The target is 2,3-bisphosphoglycerate-dependent phosphoglycerate mutase. Its binding site is a mostly helical surface with adjoining loops, where hydrophobic side chains lie among histidines and charged groups. The binder is an 85-residue miniprotein that faces it with a beta sheet.

Target sequence: MKTLLIVRHAKSSWEYPVDDKDRTLKLRGIKDAHLVANHIADKINTPDVIYSSIANRALHTCAIFTRCLNYPFEKVVIKESMYDFGGSGLVETIKSCDDAVDTLMVFGHNHAITAVVNTYGSKLFDNVPTSGAVVIQFETDSWKTINDGSTILKVFPKDLK

Starting binder sequence: MSEDEILDDISAEKLKSLLESFKGSTASVITRKDDDGGTTLYVALISKNEDVSPERVKEKIKSLAPNVIVDVEEDDDFFFVKLVR

A model of the two together, with the target as the first chain:
């Protein structure tokens, strides 16, 4: 059994003239991320491994979640291939995960995330919102062979307000 | 003395110790490594307390590595710190 928790980074700002990777979170984005992270912490066991995109907005969102989950932030693995908007980098990253890992949590970008949850899960979403989290279970022993997963949890900020 | 690079002069362990020299603070440091194991990025979390501020964090890091750019972002119970060159 493999469990994938996939999270879209929190709402970020365009207010400052910085490179895309350096864009910061909006205050509303921070509040939404804390809301979702606290709800997830009540529902799941701590992940075995956490991957994040290198983008500031993904890492900051990840930091919020790791603190709510009591997961040591220094154990987070930054994956360059997760700075991906199309989905192929995200899929490659997930499938390359060590098979000793049963529960993987990843922090990434749309539309890669929406594409992956629609391809591999059992529920279709028009959009995974910022700070949105989706949990998919696969009846397999290998990340390389994931297919036909069951979407068991959806946590979106609007549903918690 | 050769020119020091930010990532050569500051290890994750040294940065963590530096940040934890603020009395009562805990810190976590993460690095981004390339395929050869070289460190390309430092990100740190430091818990808030009365002695910690963005200005004091920047000042302390720059005393060790004056050529580094230090970005500090505030969250509810921690500061999110990014070291760039």
């Amino acid at each position: 059994m493999k469990t994938l928790l996939i999270v879209r980074h929190a709402k970020s700002s365009w207010e400052y003239p910085v490179d895309d990777k350096d864009r910061t979170l909006k205050l509303r984005g921070i509040k939404d991320a804390h809301l979702v992270a606290n709800h997830i912490a009540d529902k799941i066991n701590t992940p075995d491994v956490i991957y994040s995109s290198i983008a500031n907005r993904a890492l900051h969102t990840c930091a919020i979640f790791t603190r709510c989950l009591n997961y040591p932030f220094e154990k987070v693995v930054i994956k360059e291939s997760m700075y991906d908007f199309g989905g192929s980098g995200l899929v490659e990253t997930i499938k390359s995960c060590d098979d000793a890992v049963d529960t993987l949590m990843v922090f990434g970008h749309n539309h890669a995330i929406t594409a992956v949850v629609n391809t591999y899960g059992s529920k279709l979403f028009d959009n995974v919102p910022t700070s949105g989290a989706v949990v998919i279970q696969f009846e397999t022993d290998s990340w390389k062979t994931i297919n036909d997963g069951s979407t068991i949890l959806k946590v979106f900020p609007k549903d918690l307000k | 003395m050769s020119e020091d690079e930010i990532l050569d002069d500051i290890s994750a362990e040294k940065l963590k110790s530096l940040l934890e020299s603020f009395k009562g603070s805990t810190a976590s440091v993460i690095t981004r490594k390339d395929d050869d194991g070289g460190t390309t990025l430092y990100v740190a979390l430091i818990s808030k307390n009365e002695d910690v501020s963005p200005e004091r964090v920047k000042e302390k890091i720059k005393s060790l590595a004056p050529n580094v750019i230090v970005d500090v972002e505030e969250d509810d119970d921690f500061f999110f710190v990014k070291l760039v060159r």

Every structure here is a computer model, and every effect on binding is predicted from those models rather than measured. Each mutant is made from, and compared with, the best design so far, called the parent sequence.

## Mutant 1: position 76

The first substitution is Asp76 to Leu, in a binder loop where the aspartate rests against the target's His34. Predicted binding is higher.

Leucine keeps that contact and also reaches the target's Ile30. A nonpolar side chain probably suits this patch because it covers hydrophobic surface without the cost of stripping water from a charge. Leu76 is carried forward.

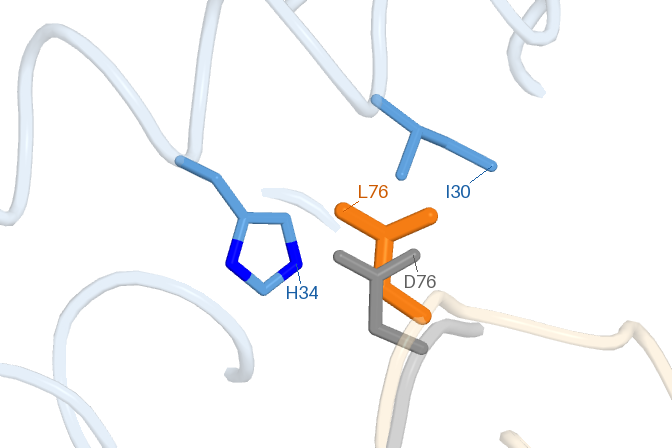
Asp76 to Leu beside target Ile30 and His34, with the old side chain gray, the new one orange and target residues blue. Only one of the repeated predictions is pictured each time, with dashes for its possible hydrogen bonds; the text follows the consensus of the predictions, so the two can differ.

## Mutant 2: positions 35 and 44

Asp35 to Ser, in a loop, accompanies Ala44 to Arg, on the binder's second strand. Neither original residue has a steady target contact. This mutant is likely a better binder than the parent sequence.

Ser35 makes no lasting contact, but Arg44 lies against the target's Ala63, Arg67 and Phe73 and hydrogen-bonds to its Thr66. The strand also seems to reseat: binder Tyr42 and Ile46 gain contacts while Leu41, Val43 and Leu45 lose some. Arginine's long stem and polar tip plausibly suit this mixed surface, though its effect is not isolated. Both substitutions are kept.

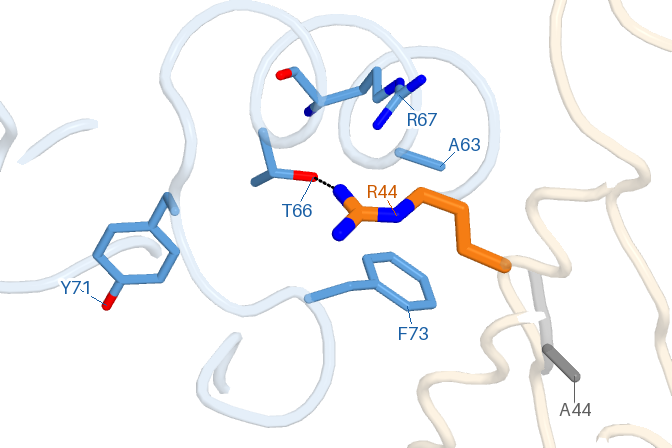
Ala44 to Arg near target Ala63, Thr66, Arg67, Tyr71 and Phe73, with the old binder laid onto the new pose.

## Mutant 3: positions 75 and 80

Next come Asp75 to Asn and Phe80 to Leu, on the binder's third and fourth strands. The aspartate hydrogen-bonds to the target's His34 and His60 and packs against His34 and Ile64, while the phenylalanine covers target Leu59 and His60. The change is predicted to hurt binding.

Asn75 keeps the bond to target His60 and touches Ile30, but leaves His34 and Ile64. The smaller Leu80 no longer reaches target Leu59. Reduced coverage at either position could be responsible, and the parent sequence stays.

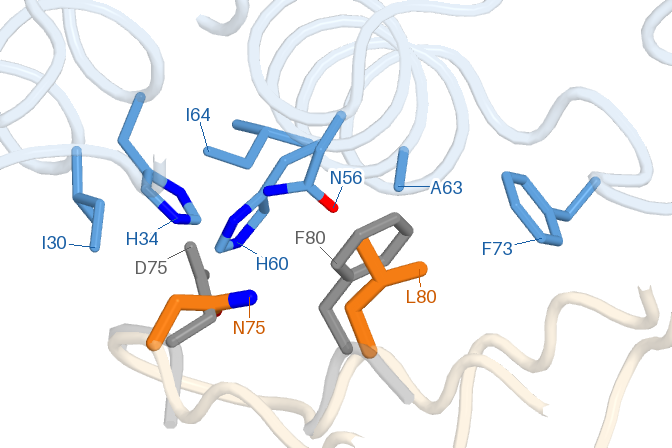
Asp75 to Asn and Phe80 to Leu, with target residues including Ile30, His34, His60 and Ile64.

## Mutant 4: positions 30 and 73

This mutant combines Ile30 to Tyr, on the binder's first strand, with Glu73 to Leu, on its third. The isoleucine nestles against the target's Phe73, Glu74, Val76 and Ile78, and the glutamate touches target Thr24. Computed binding is much lower.

Tyr30 hydrogen-bonds to the backbone of target Ile78 but loses Val76, and Leu73 only grazes target Ile30 and His60. The ring may be too bulky, or leucine may suit a polar neighborhood poorly. Neither is kept.

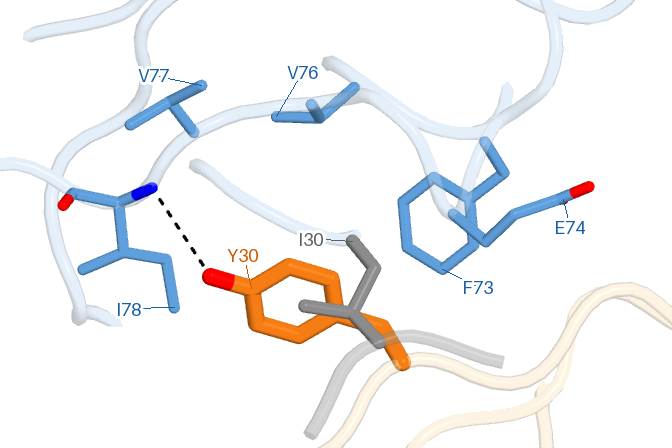
Ile30 to Tyr beside target Phe73, Glu74, Val76, Val77 and Ile78.

## Mutant 5: positions 73 and 75

Two third-strand residues change, Glu73 to His and Asp75 to Trp. The glutamate touches the target's Thr24, and the aspartate bonds to its His34 and His60. The result is likely a better binder than the parent sequence.

His73 packs against target Thr24 and His60, while Trp75 spreads across target Ile30, Lys31 and His34. Binder Arg32 also trades its salt bridge with target Glu80 for one with Asp22. Broad ring contacts seem to outweigh the lost hydrogen bonds, although the two substitutions cannot be credited separately. Both join the parent sequence.

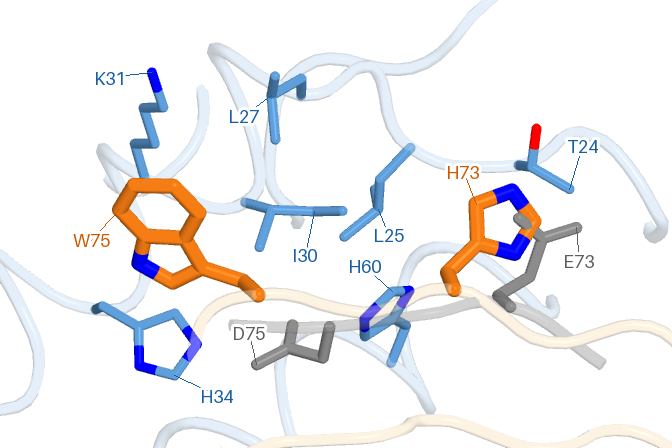
Asp75 to Trp and Glu73 to His, with target residues including Thr24, Ile30, Lys31, His34 and His60.

## Mutant 6: position 77

Asp77 to Trp replaces a binder loop residue that forms a salt bridge with the target's Arg67. The change is predicted to hurt binding severely.

The model cannot place this mutant reliably on the target. Tryptophan has no negative charge to offer the arginine, so the missing salt bridge is a likely cause, perhaps along with added bulk. Asp77 stays.

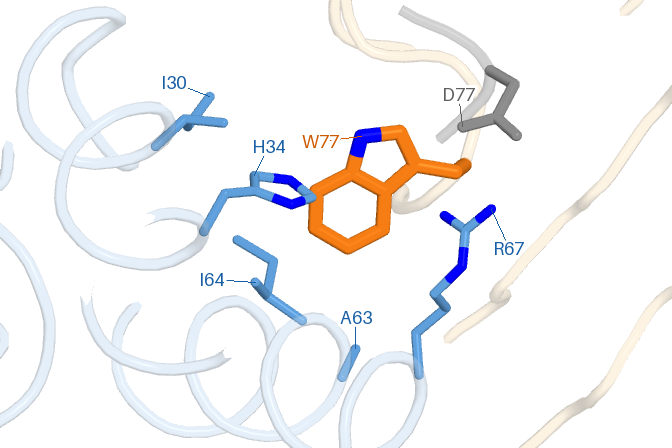
Asp77 to Trp, laid onto the parent's pose near target His34, Ile64 and Arg67.

## Mutant 7: positions 28 and 77

Ser28 to Thr is paired with Asp77 to Met. The serine, on the binder's first strand, touches target Phe73 and hydrogen-bonds to Glu74, and the aspartate pairs with target Arg67. Predicted binding is far lower.

Again no dependable pose emerges. Methionine is flexible but uncharged, which fits a need for the salt bridge, though threonine's extra methyl could also interfere. Both are dropped.

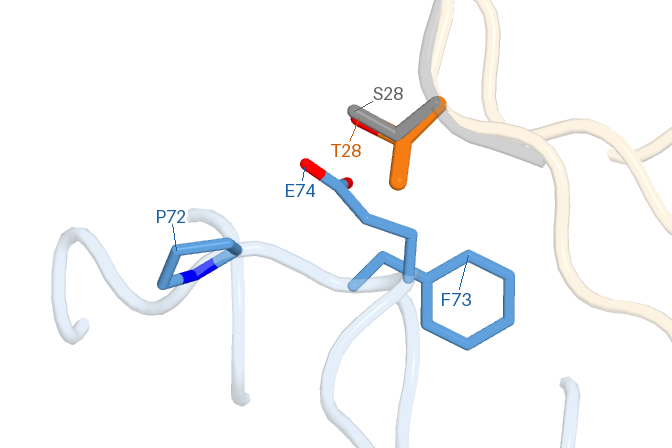
Ser28 to Thr, laid onto the parent's pose beside target Pro72, Phe73 and Glu74.

## Mutant 8: positions 30 and 77

Here the substitutions are Ile30 to Leu and Asp77 to Leu. The binder's isoleucine contacts target Phe73, Val76 and Ile78, and its aspartate contacts target Arg67. This is likely a much poorer binder than the parent sequence.

Leu30 retains only target Phe73, and Leu77 finds no steady partner. Losing the acid is the common thread with the previous two mutants, although this pair alone cannot assign the cause. Neither is kept.

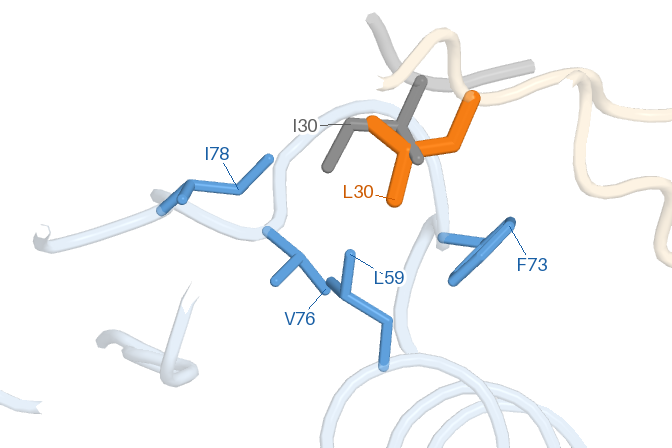
Ile30 to Leu among target Leu59, Phe73, Val76 and Ile78.

## Mutant 9: positions 4 and 30

Ile30 to Leu, at the same hydrophobic patch, now accompanies Asp4 to Gly, in a binder loop with no steady target contact. The change is predicted to be about neutral for binding.

Gly4 remains uninvolved, and Leu30 packs against target Phe73, Glu74, Val76 and Ile78. Leucine thus appears acceptable here, which points to the loss of Asp77 as the main problem in mutant 8. The parent sequence stands.

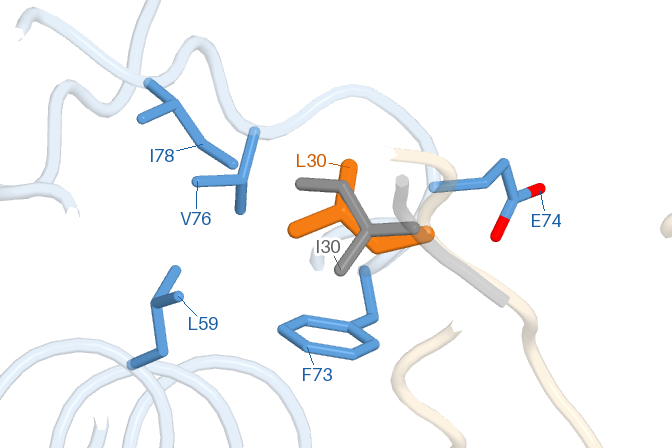
Ile30 to Leu with target Leu59, Phe73, Glu74, Val76 and Ile78.

## Mutant 10: positions 23 and 38

Lys23 to Glu alters a binder loop, and Gly38 to Lys alters the second strand. Neither original residue consistently touches the target. Computed binding holds steady.

The new side chains also lack partners, which probably explains why even a charge reversal matters little. They are not retained.

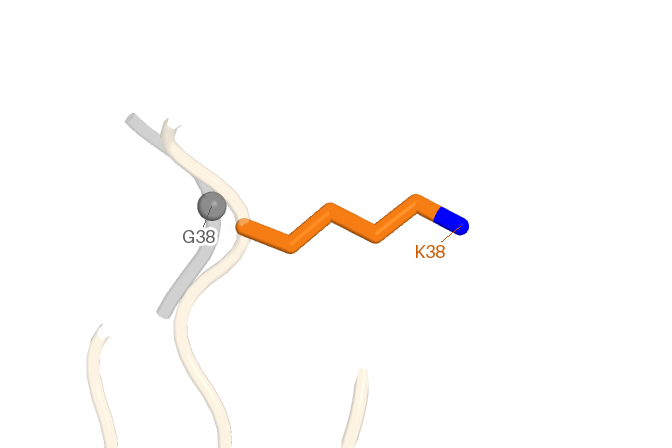
Gly38 to Lys, with no target residue close enough to draw.

## Mutant 11: positions 42 and 75

Tyr42 to Arg is combined with Trp75 to Asp. The binder's tyrosine, on the second strand, lies against target Asn56, Leu59 and Phe73, and its tryptophan covers target Ile30, Lys31 and His34. The mutant is likely a far poorer binder than the parent sequence.

Its placement on the target is uncertain. Two packing rings have given way to charges. Earlier designs accommodate Asp75, so Arg42 is the stronger suspect, but the effects are entangled. Both are discarded.

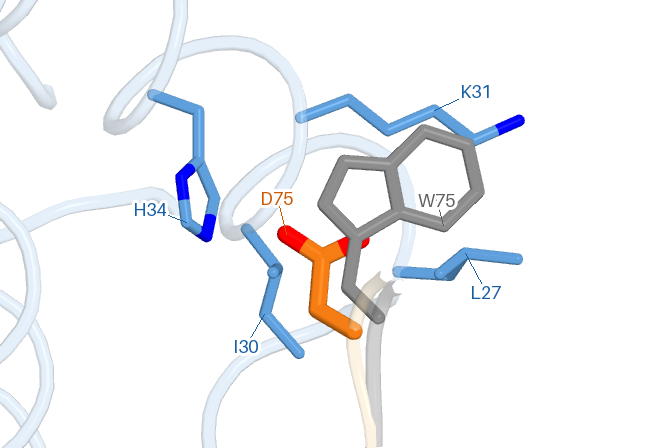
Trp75 to Asp, laid onto the parent's pose near target Leu27, Ile30, Lys31 and His34.

## Mutant 12: positions 42 and 78

Tyr42 to Arg now comes with Phe78 to Tyr. Binder Tyr42 touches target Asn56, Leu59 and Phe73, while Phe78, on the fourth strand, sits among target His34, Ala63, Ile64 and Arg67. The change is expected to hurt binding greatly.

No convincing complex results. The shared substitution suggests that arginine is poorly suited to position 42, though burying a new hydroxyl at 78 could also be costly. The parent sequence stays.

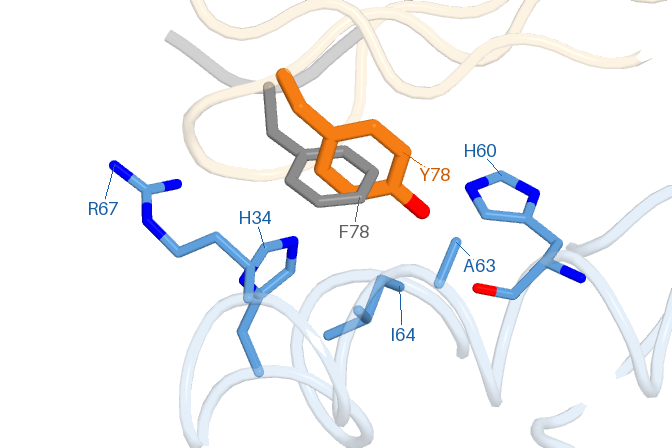
Phe78 to Tyr, laid onto the parent's pose among target His34, His60, Ala63, Ile64 and Arg67.

## Mutant 13: position 31

Thr31 to Val changes a first-strand binder residue that only brushes the target's Ile78. Predicted binding is essentially steady.

Valine has nearly the same shape and makes the same glancing contact, so exchanging a hydroxyl for a methyl probably alters little. Thr31 remains.

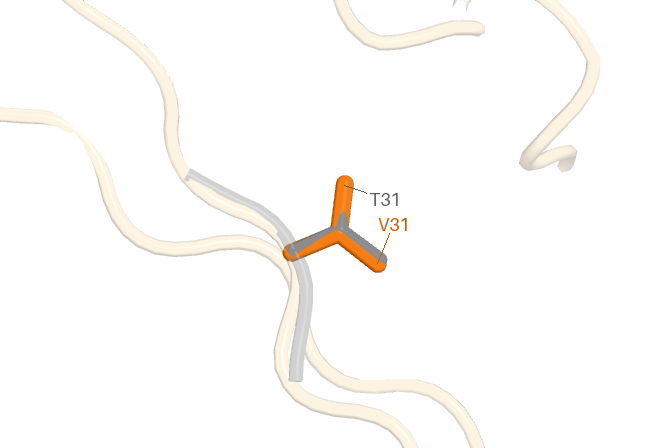
Thr31 to Val, with no target residue near enough to show.

## Mutant 14: positions 42 and 44

Tyr42 to Asn and Arg44 to Phe both alter the binder's second strand. The tyrosine packs against target Asn56, Leu59 and Phe73. The arginine lies along target Ala63, Arg67 and Phe73, hydrogen-bonding to Thr66 and the Tyr71 backbone. This is likely a much poorer binder than the parent sequence.

The model finds no trustworthy pose. Asparagine offers less packing surface than tyrosine, and phenylalanine cannot make arginine's hydrogen bonds, so either could be responsible. Neither is kept.

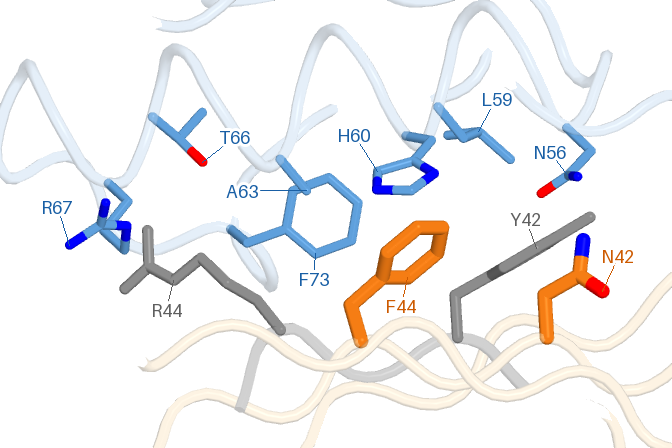
Arg44 to Phe and Tyr42 to Asn, with target residues including Asn56, Leu59, Thr66, Arg67 and Phe73.

## Mutant 15: positions 75 and 78

The substitutions are Trp75 to Tyr and Phe78 to Val. The binder's tryptophan covers target Ile30, Lys31 and His34, and its phenylalanine contacts target His34, Ala63, Ile64 and Arg67. The change is predicted to hurt binding.

Tyr75 keeps the same partners, whereas Val78 loses target Ala63 and Ile64. Underfilling that hydrophobic spot is the likelier explanation, though the smaller ring at 75 may contribute. Both are dropped.

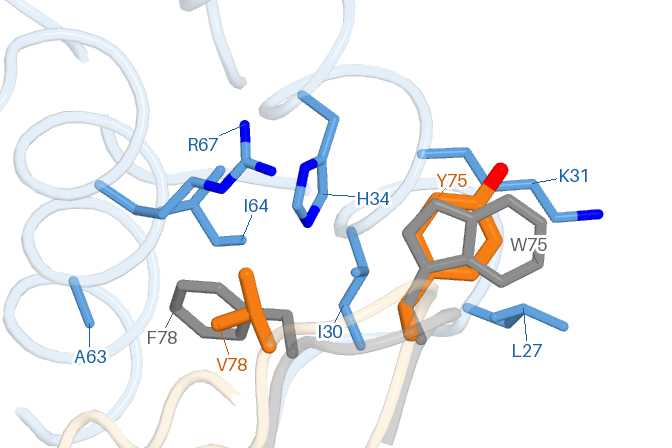
Trp75 to Tyr and Phe78 to Val, with target residues including Ile30, Lys31, His34, Ala63, Ile64 and Arg67.

## What the target asks of a binder

The best design is mutant 5, carrying Asp35 to Ser, Ala44 to Arg, Glu73 to His, Asp75 to Trp and Asp76 to Leu. It has a confidently modelled interface and is predicted to bind far better than the start.

Final binder sequence: MSEDEILDDISAEKLKSLLESFKGSTASVITRKDSDGGTTLYVRLISKNEDVSPERVKEKIKSLAPNVIVDVHEWLDFFFVKLVR

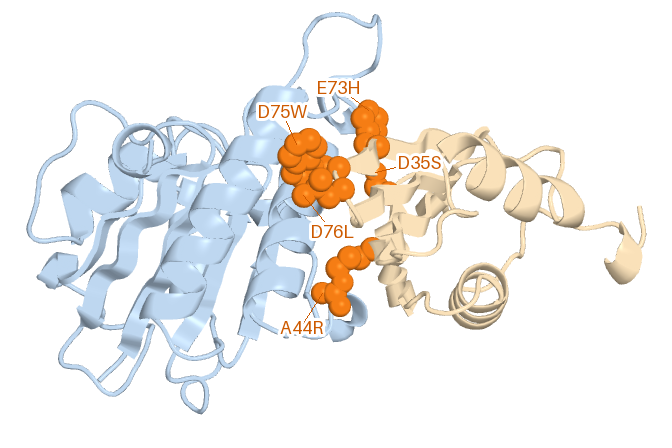
The final complex, with the target pale blue, the binder pale orange and side chains that differ from the start as orange spheres.

The predictions favor large rings against the target's helices: binder Tyr42 and Phe80 at target Leu59, Phe78 at Ala63 and Ile64, Trp75 across Ile30, Lys31 and His34, and His73 at Thr24 and His60. Binder position 30 suits isoleucine or leucine against target Phe73, Val76 and Ile78. Leucine is favored over aspartate at binder position 76, although it is not among the final model's main contacts.

Around this packing, the predictions favor matched polar groups, most clearly binder Asp77 opposite target Arg67. Binder Arg44 bonds to target Thr66 and the Tyr71 backbone, Ser28 bonds to target Glu74, and Arg32 and Lys82 pair with target Asp22.

The predictions argue against removing the acid at binder position 77. More tentatively, since these substitutions come only in pairs, they disfavor arginine or asparagine at 42, phenylalanine at 44, tyrosine at 30, and smaller side chains at 78 or 80.